Mutating a nanobody against a multi-ubiquitin domain-containing protein

The target is a multi-ubiquitin domain-containing protein from unclassified Actinomycetota.

Target sequence: MNARDERHEFEISIDGEEYTLTQKEMPATEILSLAGKSYDAFYLVEMRADHTRAEYKDGSAVVKLHNGLKFITVHVGPTPVS

Starting nanobody, numbered sequentially rather than by an antibody scheme: EVQLVESGGGLVQPGGSLRLSCAASGRNFAGRPYGWFRQAPGQEREFVALIYPGGSSTDYSDSAKGRFTISRDNAKNTVYLQMNSLKPEDTGVYFCAARGLSSREFAYWGQGTQVTVSS

The predicted pose of the binder on its target:
């Protein structure tokens, strides 16, 4: 394997569950869909080690991925009332 | 613990199509890579296809490229193999497999489903 790039697997977490990926970039909507959710009712948030947050409210935003990223999903729909 | 159950195998004529399903149970279906492998009588088990989370990262054996499509449905915890333009040499038992925790090895295997391509 001289000049060829090696396939590189890495892991991210979404809502505490690990995902093994090789794609270095994904739209935020695609990342959310890994957790079975859609931008109709949720948006993606990156939790950083310094406890700050990056909010991806635009689902078409392309997110650069690398090993160890931590995401949560945040619900934005109205609270159900009976 | 992950359990895998394949279905959709059967007898088909050359040129025909089959869709295999792999129902997965256990933790973290959506986060695992899955693969399909096959084994003909008297042969070693061989790689057919691999899919990562997200669905667009896939790999295929040379014999599968252009004829087979691996896909996954995270809502149903199911992995599929669509097999088109089947040939007698595709005959064998098809196995679904899942990666283990912190491993590049396939740790979990189904019991297989028989595919027979015969005129």
């Amino acid at each position: 394997m001289n000049a060829r790039d090696e396939r590189h697997e890495f892991e991210i977490s979404i809502d505490g569950e690990e995902y093994t990926l090789t794609q270095k970039e994904m739209p935020a909507t695609e990342i959310l869909s890994l957790a079975g959710k859609s931008y109709d009712a949720f948006y993606l948030v990156e939790m950083r080690a310094d406890h700050t947050r990056a909010e991806y409210k635009d689902g078409s935003a392309v997110v650069k991925l690398h090993n160890g990223l931590k995401f949560i999903t945040v619900h934005v729909g109205p609270t159900p009332v009976s | 613990e992950v359990q895998l159950v394949e279905s959709g195998g059967g007898l088909v004529q050359p040129g025909g199509s089959l869709r295999l399903s792999c129902a997965a149970s256990g933790r973290n279906f959506a986060g695992r890579p899955y693969g399909w492998f096959r084994q003909a009588p008297g042969q070693e088990r061989e790689f057919v296809a691999l899919i990562y989370p997200g669905g667009s990262s896939t790999d295929y054996s040379d014999s599968a490229k252009g004829r087979f499509t691996i896909s996954r449905d995270n809502a149903k915890n199911t992995v599929y193999l669509q097999m088109n333009s089947l040939k007698p040499e595709d005959t064998g038992v098809y196995f679904c497999a899942a990666r283990g925790l912190s491993s590049r090895e396939f740790a979990y295997w189904g019991q297989g489903t028989q595919v027979t391509v015969s005129s």

Every structure and binding outcome described here comes from computational prediction, and none is measured.

The first step is N28E in the binder's CDR1, where N28 hydrogen bonds to the backbone of target E18. Carrying N28E, the binder is predicted to attach less firmly, so the starting design remains the parent sequence. The variant has no reliable bound structure. Glutamate lacks the hydrogen bond donor of asparagine, and its charge is probably unwelcome beside target E17 and E18.

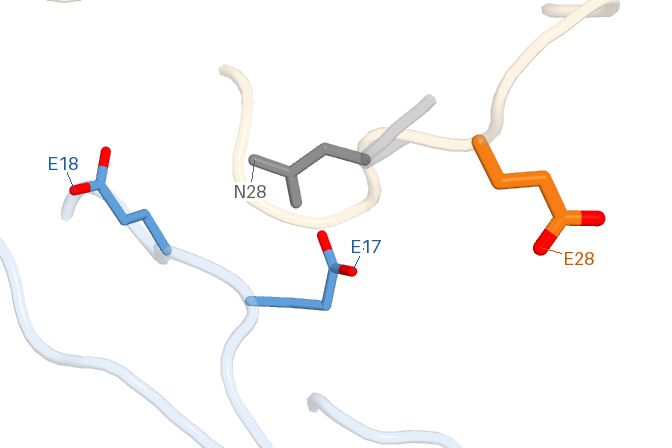
N28E overlaid on the parent pose near target E17 and E18, with the old side chain gray, the new one orange and target residues blue. Dashes in these pictures mark polar contacts in a single prediction; the text follows the consensus of the predictions, so the two can differ.

The next step, N28H/R99K, changes the same asparagine along with R99 in CDR3, which forms a salt bridge with target E9. Predicted affinity goes down, and the pair is dropped. How the variant sits on the target is uncertain. Histidine can still donate a hydrogen bond and lysine is still positive, so shape or reach may matter, but either mutation could be responsible.

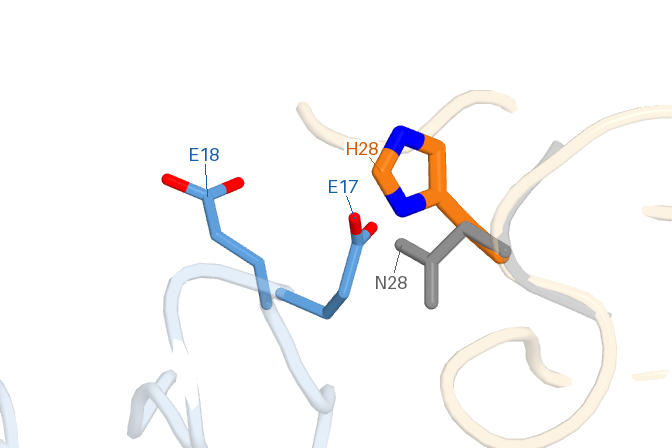
N28H overlaid on the parent pose, with target E17 and E18.

In CDR2, S57W replaces a serine that hydrogen bonds to target T22. Introduced into the parent sequence, it produces a loss in predicted binding and is set aside. No dependable pose emerges, though a large indole ring plausibly fits poorly where a small polar group meets the target's loop.

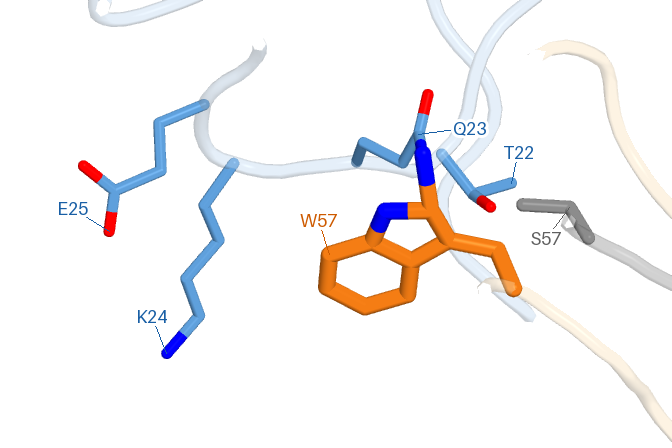
S57W with target T22, Q23, K24 and E25.

G31N alters a CDR1 glycine whose backbone hydrogen bonds to the backbone of target T20. Against the parent sequence, the variant loses on predicted affinity, and glycine stays. The new contacts cannot be assigned with confidence. Glycine allows close approaches and backbone angles that other residues resist, and this pairing of main chains may depend on that freedom.

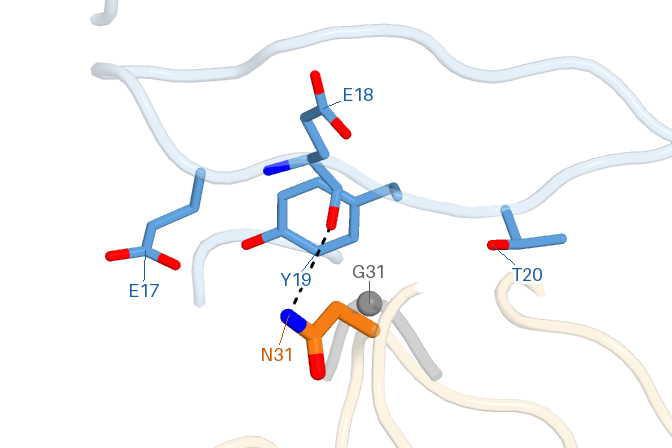
G31N with target E17, E18, Y19 and T20.

P53F puts phenylalanine in place of a CDR2 proline that rests against target T20. The mutation seems to hurt modelled binding and is not kept. The placement of the variant is unclear. Proline is compact and restrains its loop, so phenylalanine may both crowd the contact and loosen CDR2.

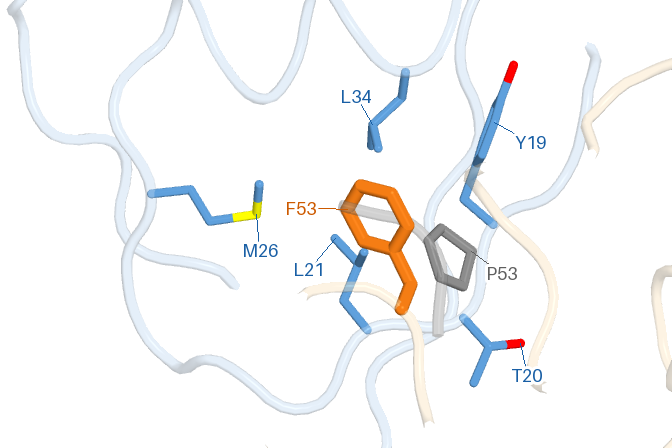
P53F with target Y19, T20, L21, M26 and L34.

P33E/D59Y changes two binder loops at once. P33 in CDR1 lies against target T20, while D59 in CDR2 lies against target R7 and forms a salt bridge with it. With both mutations, the binder is expected to hold less firmly, and neither is retained. There is no trustworthy pose to inspect. Losing the proline contact or the charge pair could each be costly, and this step cannot separate them.

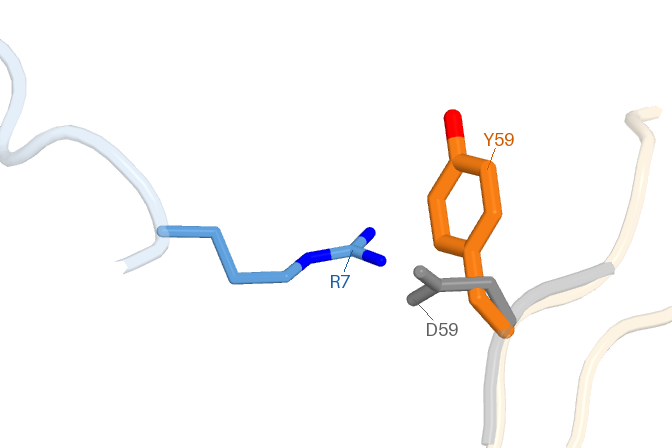
D59Y overlaid on the parent pose, with target R7.

G31A returns to the binder glycine that pairs with the backbone of target T20, adding only a methyl group. Predicted affinity falls, and the parent sequence stands. The bound arrangement is again unresolved. Since alanine shares the fate of asparagine, the difficulty probably lies in having any side chain here, whether polar or not.

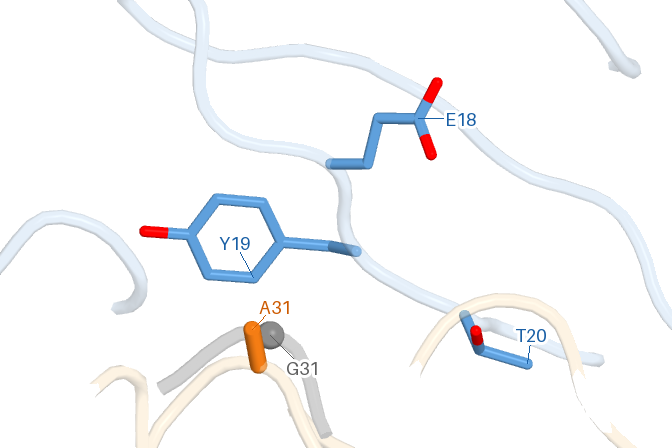
G31A with target E18, Y19 and T20.

P33E/Y52D replaces the binder proline that meets target T20, together with Y52 in CDR2, which contacts target R7, E9 and T22 and hydrogen bonds to E9. In the parent sequence, the pair produces a loss in computed binding and is discarded. No convincing complex is obtained. Removing an aromatic surface and adding acids near target E9 both look unfavorable, but neither mutation is tested alone.

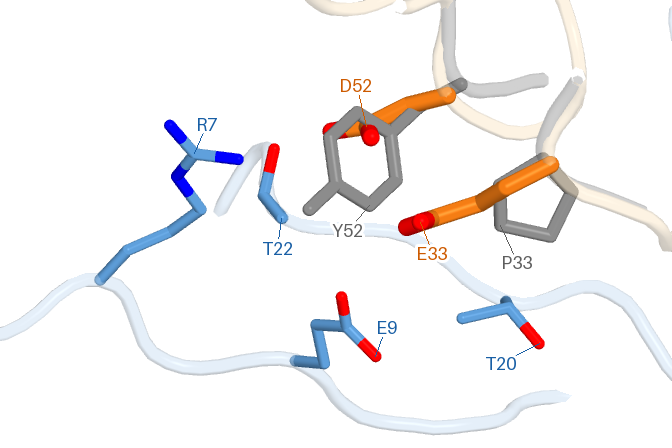
P33E/Y52D overlaid on the parent pose, with target R7, E9, T20 and T22.

S57D/L101Q changes the binder serine that hydrogen bonds to target T22 and a CDR3 leucine with no consistent target contact. Against the parent sequence, this variant wins on predicted affinity, and both mutations are carried forward. D57 keeps the bond to target T22, Q101 grazes target E11 and E18, and binder Y52 loses its contact with target R7. Aspartate may suit the site because it is short, accepts hydrogen bonds and brings negative charge near that arginine. Glutamine may suit acidic neighbors better than leucine does. The credit belongs to the pair.

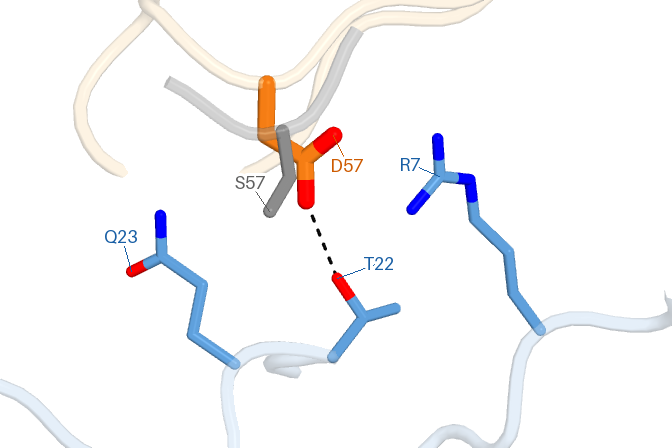
S57D with target R7, T22 and Q23.

In the new parent sequence, P53 rests against target T20 and L21, and the next step is P53Y. This appears to hurt predicted binding severely, so proline stays. The variant cannot be placed reliably. As with phenylalanine, a bulky ring and a less restrained backbone are plausible causes, and the added hydroxyl offers no rescue.

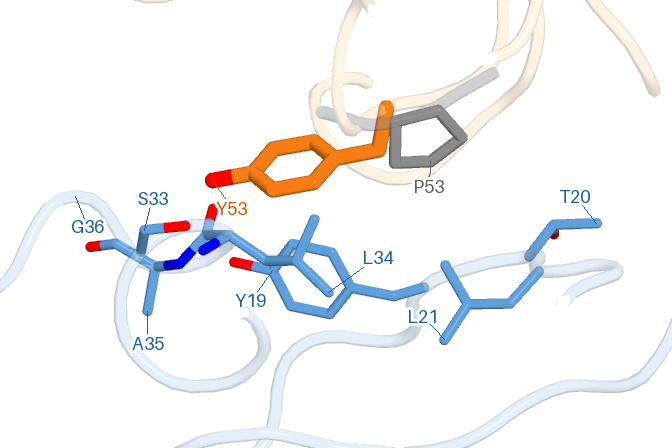
P53Y overlaid on the parent pose, with target Y19 to L21 and S33 to G36.

Y52L replaces the binder tyrosine that now lies against target E9 and T22 and hydrogen bonds to E9. Carrying Y52L, the binder is predicted to attach far less firmly, and the mutation is rejected. Its contacts are uncertain. Leucine remains hydrophobic but has neither the flat ring nor the hydroxyl, which suggests that a nonpolar side chain alone is insufficient.

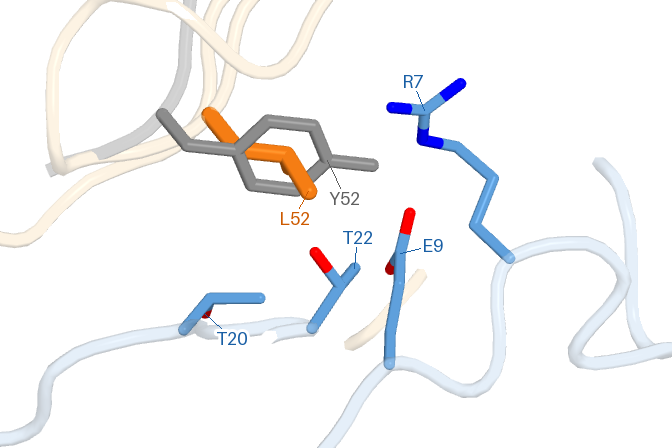
Y52L with target R7, E9, T20 and T22.

D59E lengthens a binder aspartate that, in the current parent sequence, only brushes target R7. Predicted affinity stays about the same, and D59 is retained. E59 does form a salt bridge with target R7. The cost of desolvating and ordering a longer side chain may offset that attraction, so a new contact need not bring a net gain.

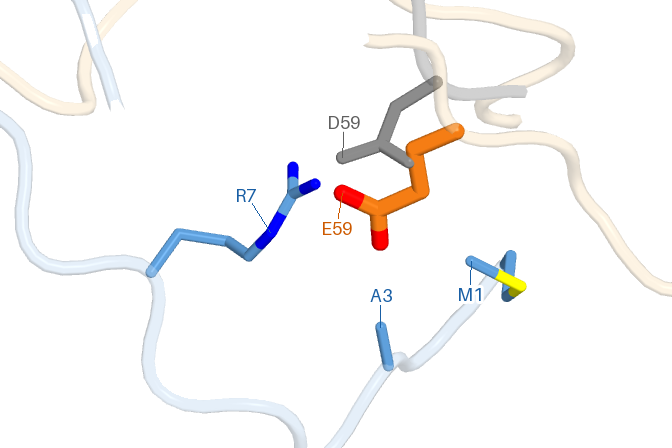
D59E with target M1, A3 and R7.

Y52W puts a different aromatic residue in place of the tyrosine that meets target E9 and T22. Introduced into the parent sequence, it weakens modelled binding and is not adopted. The pose is again in doubt. Tryptophan is wider and holds its hydrogen bond donor elsewhere. Its loss is milder than that of leucine, consistent with a site that favors a ring and suits tyrosine in particular.

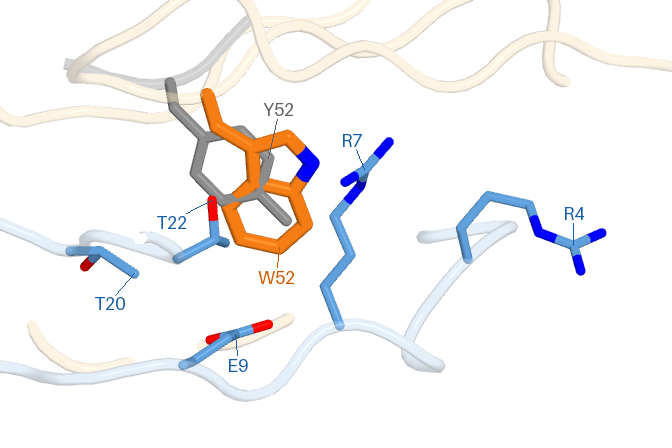
Y52W with target R4, R7, E9, T20 and T22.

P53W exchanges the binder proline beside target T20 and L21 for tryptophan. Against the parent sequence, the variant loses heavily on predicted affinity and is dropped. It yields no credible bound structure. Phenylalanine, tyrosine and tryptophan all add bulk while removing proline's restraint, so they cannot show which change matters more.

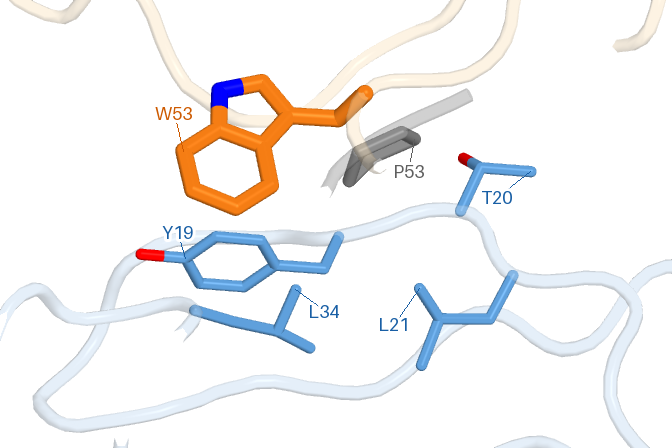
P53W with target Y19, T20, L21 and L34.

G54V changes the adjacent CDR2 residue, a glycine in only marginal contact with target L34. The mutation seems to help predicted binding greatly, and it joins the parent sequence. V54 settles against target Q23 and M26, and binder D57 gains a hydrogen bond to target Q23. The small branched side chain probably fills space that glycine leaves empty, covering nonpolar atoms of the methionine and glutamine, and it may also steady the loop.

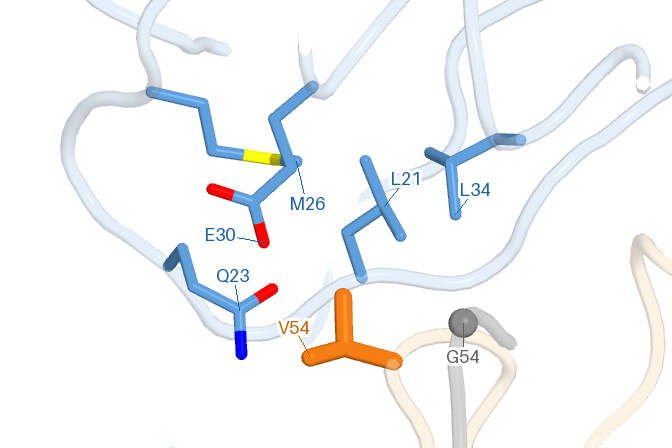
G54V with target L21, Q23, M26, E30 and L34.

In CDR3, R104F replaces an arginine that hydrogen bonds to the backbone of target R7 and lies against target E9 in a salt bridge. With R104F, the binder is expected to attach less firmly, so arginine is kept. F104 makes no lasting contact with the target. The likely reason is that a phenyl ring supplies neither the positive charge nor the donors that these partners use.

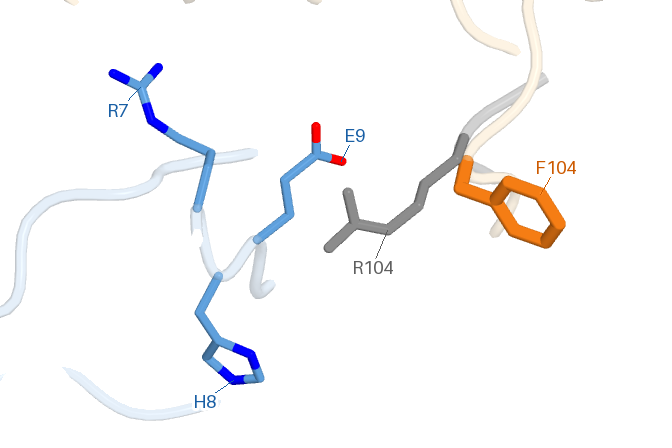
R104F with target R7, H8 and E9.

G31V places valine at the CDR1 glycine that bonds to the main chain of target T20. Predicted affinity drops sharply, and the parent sequence is unchanged. No reliable pose is found. Valine branches close to the backbone, so the result agrees with those for alanine and asparagine in suggesting a tight or conformationally demanding site. The same substitution thus has opposite effects at binder positions 31 and 54.

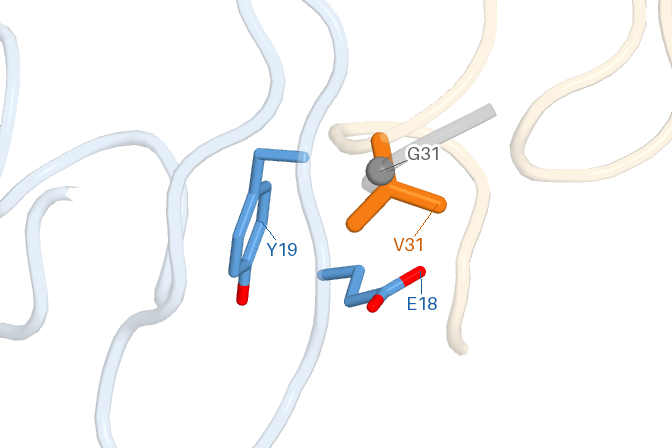
G31V with target E18 and Y19.

L50Q changes a CDR2 leucine that has no persistent contact with the target. Introduced into the parent sequence, it produces a gain in predicted binding and is carried forward. Q50 lies against target R4, while binder D59 gives up a salt bridge it had acquired with R4 and comes to rest against target R7. A polar amide is plausibly a better neighbor for arginine than leucine is, though the shift at D59 may also contribute.

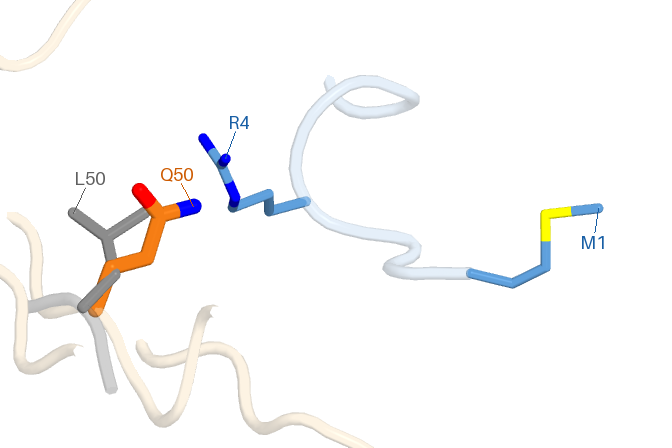
L50Q with target M1 and R4.

A30F enlarges a CDR1 alanine that lightly contacts target Y19 and L34. Against the parent sequence, the variant loses by a wide margin on predicted affinity and is not kept. F30 merely skims target L34, and the contacts of CDR2 shift. Binder Y52 meets target R7, binder T58 gains a backbone hydrogen bond with R7, and binder V54 meets target L21. Meanwhile, binder P53 leaves L21 and binder D57 loses its bond to target Q23. The ring may nudge the binder out of its favored position, but these mixed changes do not clearly explain so large a loss.

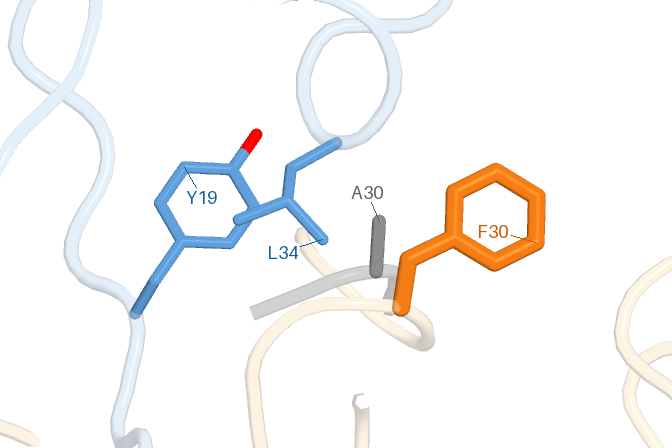
A30F with target Y19 and L34.

The best design overall carries L50Q/G54V/S57D/L101Q. It is predicted to bind far better than the starting nanobody, and its interface is modelled with confidence.

Final sequence: EVQLVESGGGLVQPGGSLRLSCAASGRNFAGRPYGWFRQAPGQEREFVAQIYPVGSDTDYSDSAKGRFTISRDNAKNTVYLQMNSLKPEDTGVYFCAARGQSSREFAYWGQGTQVTVSS

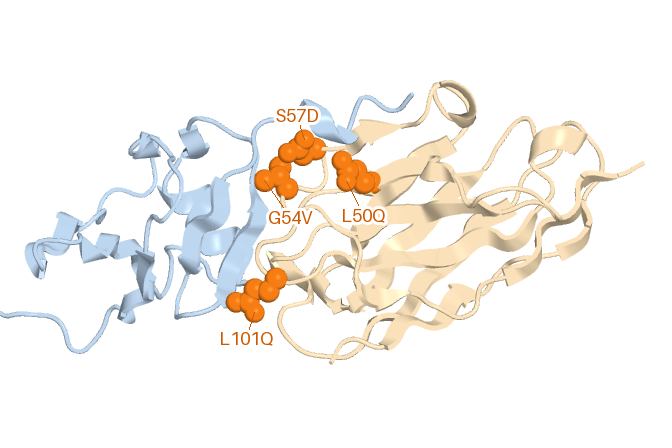
The final complex, with the target pale blue, the binder pale orange and the side chains that differ from the start shown as orange spheres.

The predictions favor a binder that fits closely along the target's strand from E17 to L21 and the loop that follows. In CDR1, this means an asparagine at 28 to bond to the backbone of target E18, and a glycine at 31 to pair with the backbone of target T20. Binder P33 also rests on T20, although its contribution is never isolated. In CDR2, the preferred residues are tyrosine at 52 for target E9 and T22, proline at 53 for target T20 and L21, and a compact hydrophobic valine at 54 beside target Q23, which gives the largest predicted gain. A short polar residue at 57 bonds to target T22 and Q23, with aspartate favored in company with Q101.

Around this center, the favored design complements the target's charges. Binder R99 and R104 engage target E9, binder R27 pairs with target E17, binder D57 and D59 form salt bridges with target R7, and binder Q50 joins framework F47 against target R4. The predictions argue against a side chain at binder position 31, large aromatic rings at 30, 53 or 57, an acid at 28, and giving up the tyrosine at 52 or the arginine at 104. They favor keeping the established contacts and making modest changes at nearby positions, such as 50 and 54, that start with little hold on the target.